Researcher: The target is the UPF0102 protein Acry_2261 from Acetobacteraceae, possibly one domain of it: MRNESERRAAARRRAEHRGRDAERRVAGWYAAQGFVVLAQRLRTAAGELDLVVADRTTLVFVEVKARNALRSAIESVAPRQRRRLVAAAAIVLAGQPDWGRAETRFDVVLLVGDDVHAIRDAFRADDP

The starting design is a 63-residue minibinder: MKKDSDKLKREAVKALAKMLERIKKDGKVSPGLRRIIKGAYKYFSENVEISPKTEKLFKKFLQ

Predicted complex (target, then binder):
């Protein structure tokens, strides 16, 4: 019975479903706090943004990470990825100026099982 | 071919330049938007050639 390829494909499908579920759950988590969800999985010339939300004062770009359990302390975003995310945010604002707010923030949100772990203001757009 | 990806990035830089021209006319830029412009410049300068005219425009906002 040679279904190792099928088992791997099934595992990828489950992981992909968990990722989509995580993004939807995190969007709901922000909405419950009074944020409007402006976009999910938004493609730009600098890559995809997982979630864009806003309230009256703050525009938030959210990176969502789904985990089976807490792993190493690598919960930050690498410098190269930070630069990409900032460029993507700039592209969005160039095309959607009405999304601008007085404050702009980048959050990293970890979903571990059913638990939401938000790292608010995880990095600044001008960090080195 | 990488040239298609670079074209999309150059088009994105053109859109950003138009935004900067609008902000220059209006004279209003929030501290948050200024930080985003700075970070975006770092990304695009490392990933695509930026014309000297466009680079001068970005640099007016980086001071």
């Amino acid at each position: 019975m040679r279904n190792e390829s099928e088992r791997r494909a099934a595992a990828r499908r489950r992981a992909e479903h968990r990722g989509r579920d995580a993004e939807r759950r995190v969007a709901g988590w922000y909405a419950a706090q009074g944020f409007v969800v402006l976009a999910q999985r938004l493609r730009t010339a600098a890559g995809e943004l997982d979630l864009v939300v806003a309230d009256r004062t703050t525009l938030v770009f959210v990176e969502v990470k789904a985990r089976n359990a807490l792993r190493s302390a690598i919960e930050s975003v690498a410098p190269r990825q930070r630069r990409r995310l900032v460029a993507a945010a700039a592209i969005v604002l160039a095309g959607q100026p009405d999304w601008g707010r007085a404050e702009t923030r980048f959050d990293v949100v970890l979903l571990v099982g059913d638990d939401v772990h938000a790292i608010r203001d995880a990095f600044r757009a001008d960090d080195p | 071919m990488k040239k298609d990806s670079d074209k999309l990035k150059r088009e994105a830089v053109k859109a950003l330049a138009k935004m900067l021209e609008r902000i220059k006319k209006d004279g209003k830029v929030s501290p948050g938007l200024r930080r985003i412009i700075k970070g975006a410049y770092k990304y695009f300068s490392e990933n695509v050639e930026i014309s000297p005219k466009t680079e001068k425009l970005f640099k007016k906002f980086l001071q």

Where do they meet?

Modeller: Structures and binding outcomes here are all in silico predictions, with nothing measured. The site centres on a target helix bearing R83, R84, V86, A87, A90, I91 and A94. Nearby are the target's strand residues T104 and F106, a loop with A45 and A46, and a charged tail from R124 onward.

The binder's first helix lays A12, L16 and M19 against target I91, A90 and A94, respectively. Its second helix contributes R35, I36, Y43, F44 and E46. Of these, Y43 lies across target A46, R83, R84 and A87.

Researcher: What does A40L do, in the binder's second helix?

Modeller: It is predicted to impair binding severely. A40 only grazes target V86, A87 and A90, and with leucine the model finds no reliable way to seat the binder. Light contact need not mean spare room: alanine probably lets the helices approach more closely than leucine allows.

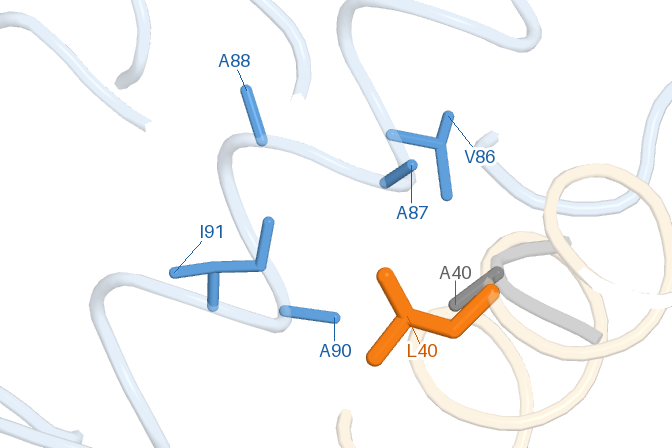
A40L laid onto the earlier pose near target V86, A87 and A90, with the old side chain gray, the new one orange and target residues blue. Only one of the repeated predictions is pictured each time, with dashes for its possible hydrogen bonds; a bond that most other predictions lack is treated as absent in the text.

Researcher: And M19L+R35H, one mutation in each of those helices?

Modeller: The pair is predicted to be very harmful. Leucine keeps methionine's contact with target A94. R35 lies against target R124 and D126, whereas histidine reaches only D126. New contacts, from binder L8 to target A45 and binder I36 to target A89, do not compensate. Losing the long, positive arginine may matter, but either mutation could be responsible.

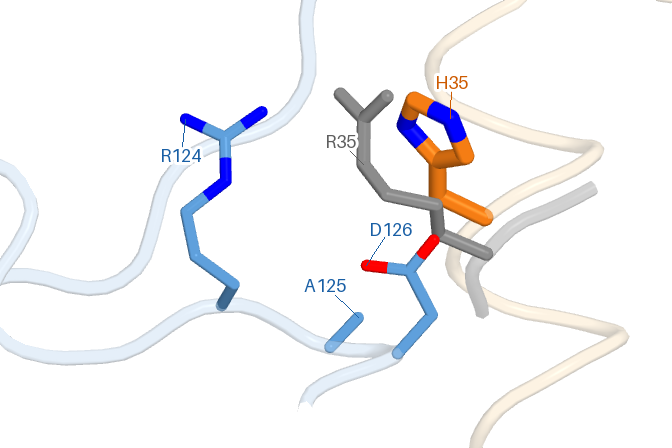
R35H beside target R124, A125 and D126.

Researcher: How about L8D+A40Q?

Modeller: Predicted binding falls sharply. L8, in the first helix, originally just brushes target A45, and the variant has no dependable placement. Glutamine, like leucine, may be too large for position 40, and it brings a polar group to a nonpolar patch. The aspartate's share is unknown.

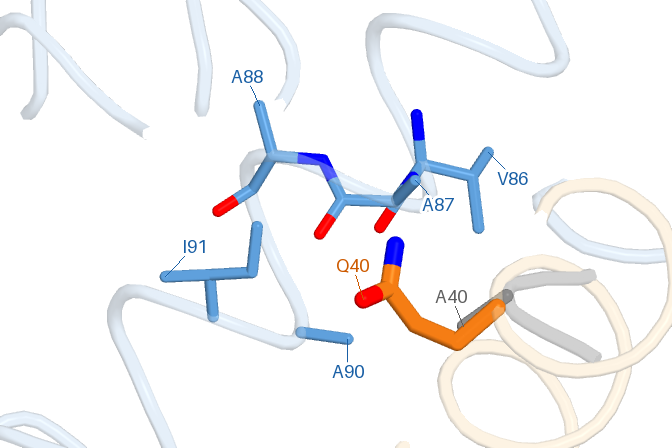
A40Q laid onto the earlier pose near target V86, A87 and A90.

Researcher: R35K+I36V keeps the chemistry of both residues. How does it fare?

Modeller: It is predicted to impair binding greatly. Lysine remains near the like-charged target R124 and still touches D126, but no longer rests against R124. I36 fits against target A90, T104 and F106; the shorter valine loses F106 while picking up A89 and A125. Shape may matter as well as chemical class, though the two effects cannot be separated.

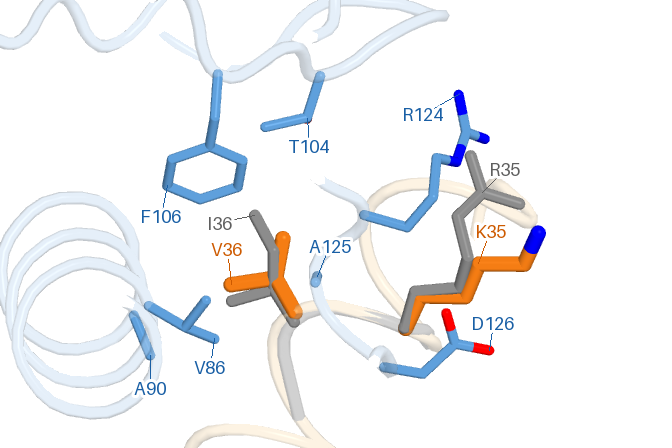
I36V and R35K with target A90, T104, F106, R124 and D126.

Researcher: What about shortening the second helix's glutamate with E46D?

Modeller: That is predicted to be harmless, with no gain either. Binder E46 forms a salt bridge with target R83, while aspartate makes no lasting contact. The bridge appears dispensable, perhaps because water competes for such charges. The starting design remains the current lead.

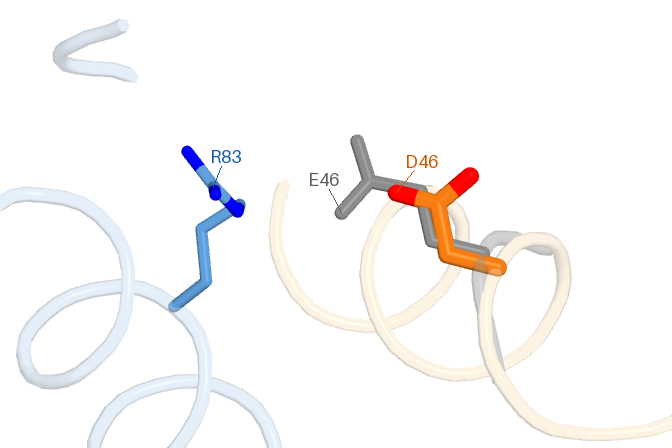
E46D beside target R83.

Researcher: And K42R, on the same helix?

Modeller: This one is predicted to improve binding, and it becomes the current lead. Lysine merely skims target R83, whereas arginine hydrogen-bonds to the backbone of target D126 and D127. Its broad guanidinium group offers several hydrogen-bond donors, which plausibly helps it hold the tail.

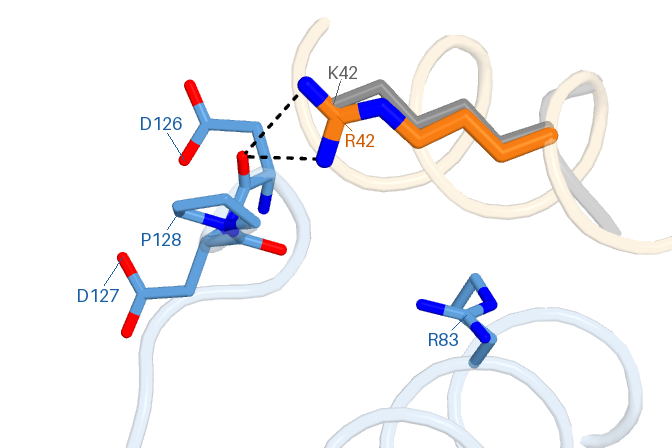
K42R with target R83, D126, D127 and P128.

Researcher: With R42 in place, what does A15S+I36L do?

Modeller: The prediction is a large loss of binding. In the first helix, serine touches target A94 as lightly as alanine does. Leucine at 36 keeps target A90 and reaches V86, A89, L93 and F106, but gives up T104 and A125. Isoleucine's branching may suit this nonpolar pocket better, although serine, which favors helices less than alanine, could also contribute.

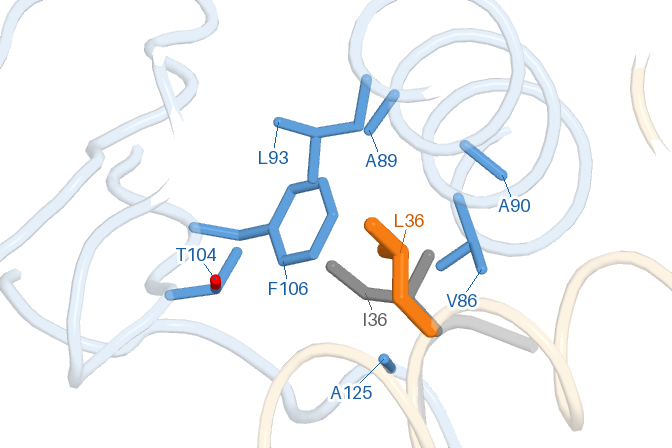
I36L among target V86, A90, L93, T104, F106 and A125.

Researcher: What happens with R42K+F44A?

Modeller: Together they are predicted to be highly harmful. Lysine here keeps the backbone bonds to target D126 and D127, so those are not exclusive to arginine. F44 covers target A87 and I91, and alanine loses both. Binder A15, M19 and R22 gain contacts, while binder A12, I36 and Y43 lose hold of target I91, A125 and A46, respectively. The missing ring is the likelier cause, though it is not isolated.

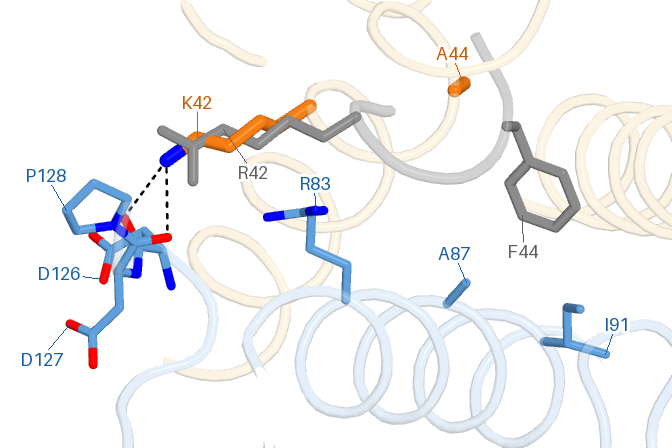
R42K and F44A with target A87, I91, D126 and D127.

Researcher: And L16E+L33F?

Modeller: Binding is predicted to be much weaker. Glutamate still meets target A90, as leucine does, and phenylalanine in the second helix turns a glancing contact with target L93 into a fuller one. Placing a charge against a nonpolar surface may be costly, but the added ring could also be at fault.

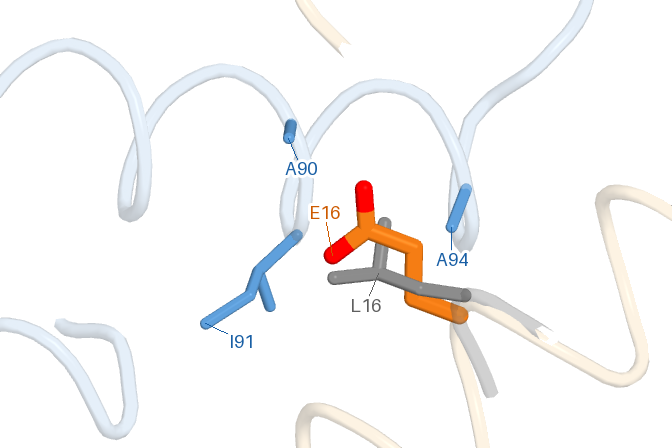
L16E facing target A90, I91 and A94.

Researcher: How does R35M+R42I compare with the current lead?

Modeller: It is predicted to be harmful, though less drastically. Methionine keeps target D126 but leaves R124. Isoleucine cannot hydrogen-bond through its side chain, so position 42 loses the tail's backbone and only grazes target R83. Relieving the like-charge pairing at 35 brings no net benefit in this combination.

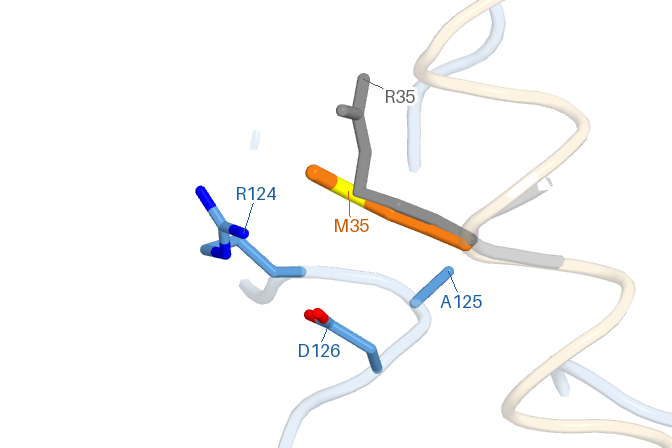
R35M beside target R124, A125 and D126.

Researcher: What does A12E do in the first helix?

Modeller: A severe impairment of binding is predicted. A12 sits against target I91, and with glutamate the binder has no trustworthy docked position. A larger, charged side chain probably cannot fit this close nonpolar contact.

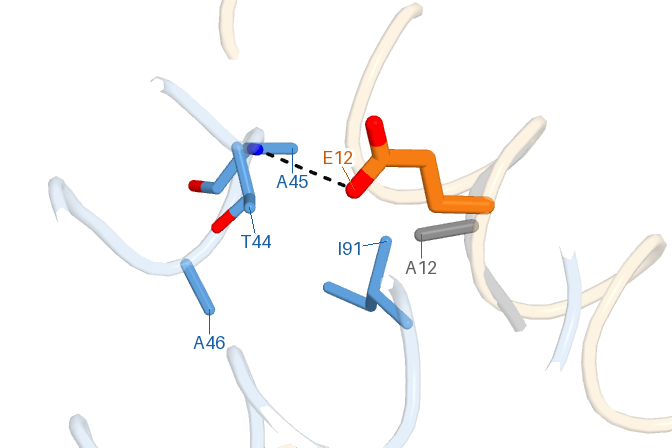
A12E near target A45, A46 and I91.

Researcher: F44Y adds just a hydroxyl. What is its effect?

Modeller: It is predicted to impair binding heavily. Phenylalanine touches target A87 and I91, but tyrosine keeps only A87. The hydroxyl may crowd the site or lack a polar partner. Alanine at this position also loses I91, which suggests that contact matters.

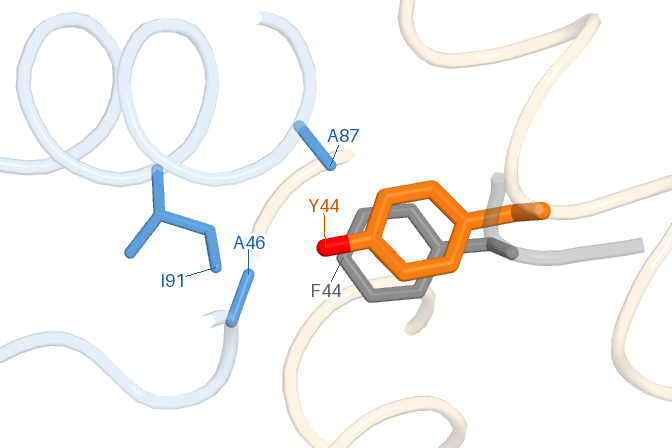
F44Y with target A46, A87 and I91.

Researcher: What about R35Y alone?

Modeller: That is predicted to be strongly harmful. Tyrosine lies against target A125 and D126 instead of R124 and D126, and binder I36 loses A125. The ring may intrude on its neighbor. This variant isolates position 35 and suggests that a flexible arginine suits the partly acidic tail, despite the positive R124 nearby.

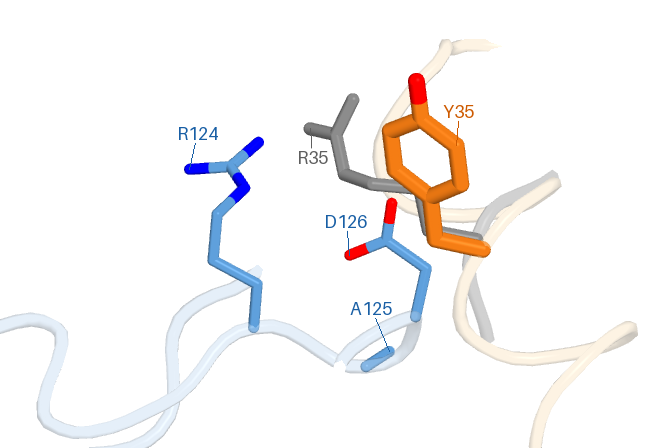
R35Y beside target R124, A125 and D126.

Researcher: And L16Y+E46F?

Modeller: The predicted damage to binding is large. In the current lead, L16 meets target A90 and E46 pairs with target R83; with both rings, no convincing complex emerges. Since E46D gives up that salt bridge harmlessly, added bulk is a likelier explanation, at either position.

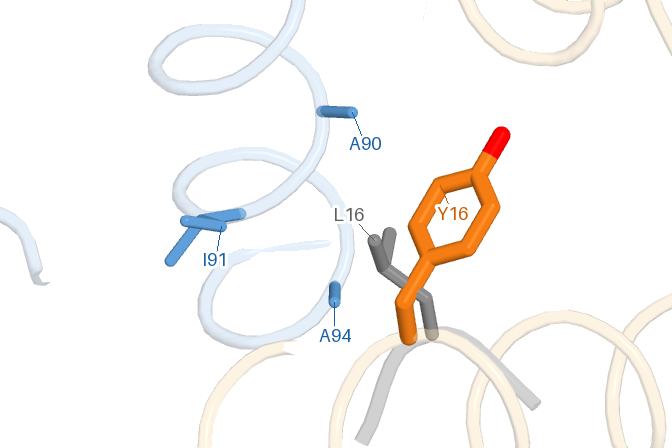
L16Y near target A90, I91 and A94.

Researcher: How does L16V+E55I fare?

Modeller: It is predicted to be helpful and becomes the current lead, retaining R42. Valine keeps target A90 and adds I91. Binder I36 gains target V86, and binder E46 settles against target R83. Position 55, in the third helix, has no persistent target contact before or after. A compact nonpolar residue at 16 may let the helices sit more snugly, but an indirect benefit from I55 is also possible.

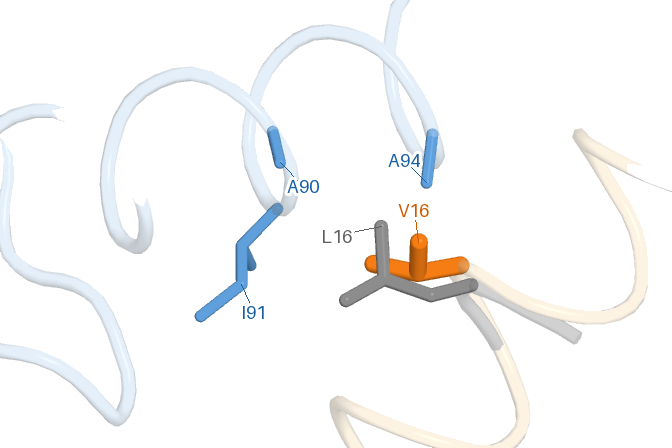
L16V facing target A90, I91 and A94.

Researcher: On that background, what does I36K+E46D do?

Modeller: It is predicted to impair binding badly. The binder shifts to a different pose. I36 nestles among target V86, A90, T104, F106 and A125, whereas lysine only skims P97. Aspartate again loses target R83. E46D alone is harmless in the starting design, so the charge introduced at the nonpolar pocket is the probable cause.

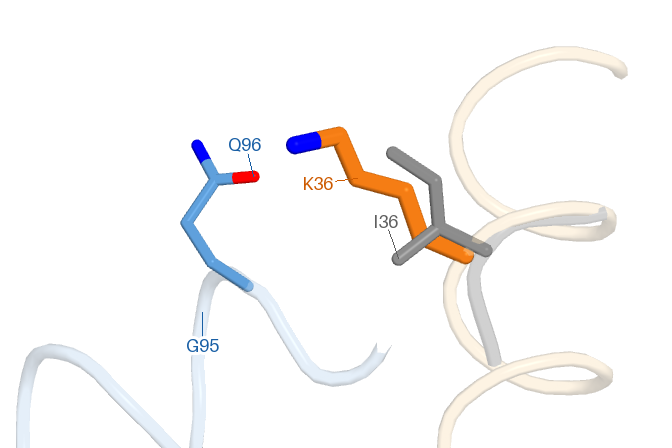
I36K near target G95 and Q96, with the old binder laid onto the new pose.

Researcher: And L8K?

Modeller: It is predicted to be harmless, leaving binding about the same. Leucine and lysine both just brush target A45, so this edge position probably has room for a charge to reach water. The current lead stays.

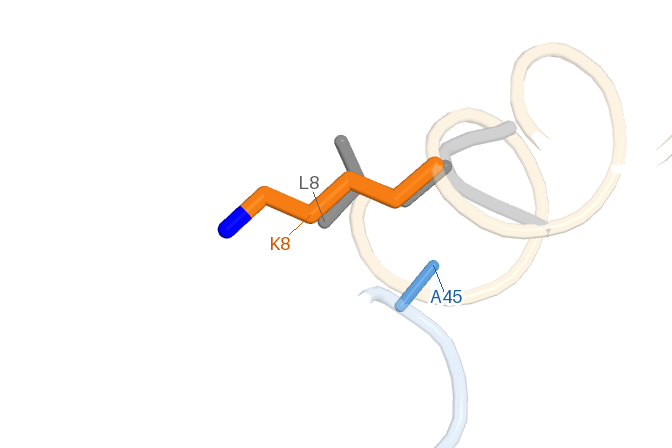
L8K beside target A45.

Researcher: What about K9L+V48I?

Modeller: No real change in binding is predicted. In the first helix, leucine makes fuller contact with target A45 than lysine does, while binder loop position 48 has no lasting target contact with either side chain. The extra contact brings no evident benefit, and neither mutation is kept.

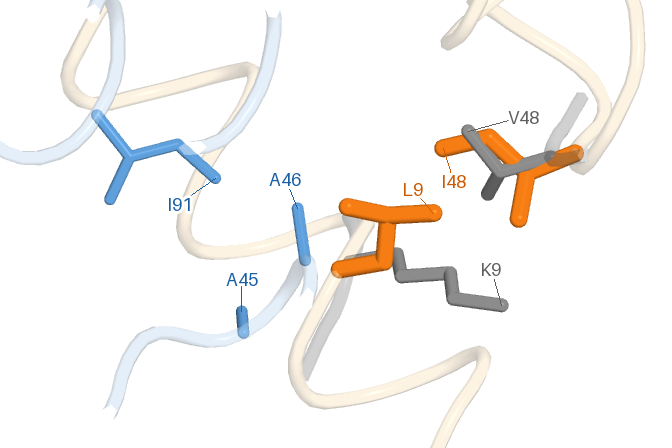
K9L and V48I with target A45, A46 and I91.

Researcher: Which design is best overall?

Modeller: The one carrying L16V+K42R+E55I. It is predicted to bind far better than the starting design, with a confidently modelled interface.

Its sequence is: MKKDSDKLKREAVKAVAKMLERIKKDGKVSPGLRRIIKGAYRYFSENVEISPKTIKLFKKFLQ

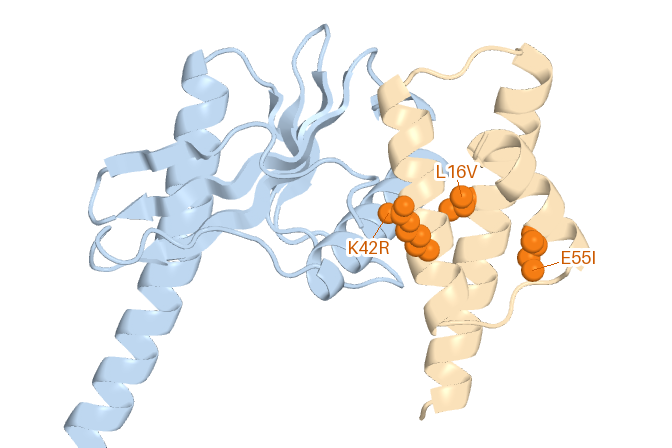
The whole final complex, with the target pale blue, the binder pale orange and side chains that differ from the start as orange spheres.

Researcher: What does this target want from a binder?

Modeller: The predictions favor a close nonpolar fit along the target helix. That means alanine at binder positions 12 and 40, phenylalanine at 44 against target A87 and I91, and isoleucine at 36 reaching target T104 and F106. Compact valine suits 16, although the evidence at both 16 and 36 comes from paired mutations. Binder M19 and Y43 extend this surface, but neither is varied alone.

At the target's tail, they favor arginine at binder 35 beside target D126, and arginine at 42 bonding to the backbone of target D126 and D127. Binder positions 8, 9 and 48 tolerate some change, and the salt bridge from binder E46 to target R83 appears optional.

They argue against bulk at binder 12 and 40, a hydroxyl at 44, an aromatic ring at 35, and charges in the nonpolar centre. Even a chemically similar replacement can be costly there when its shape differs.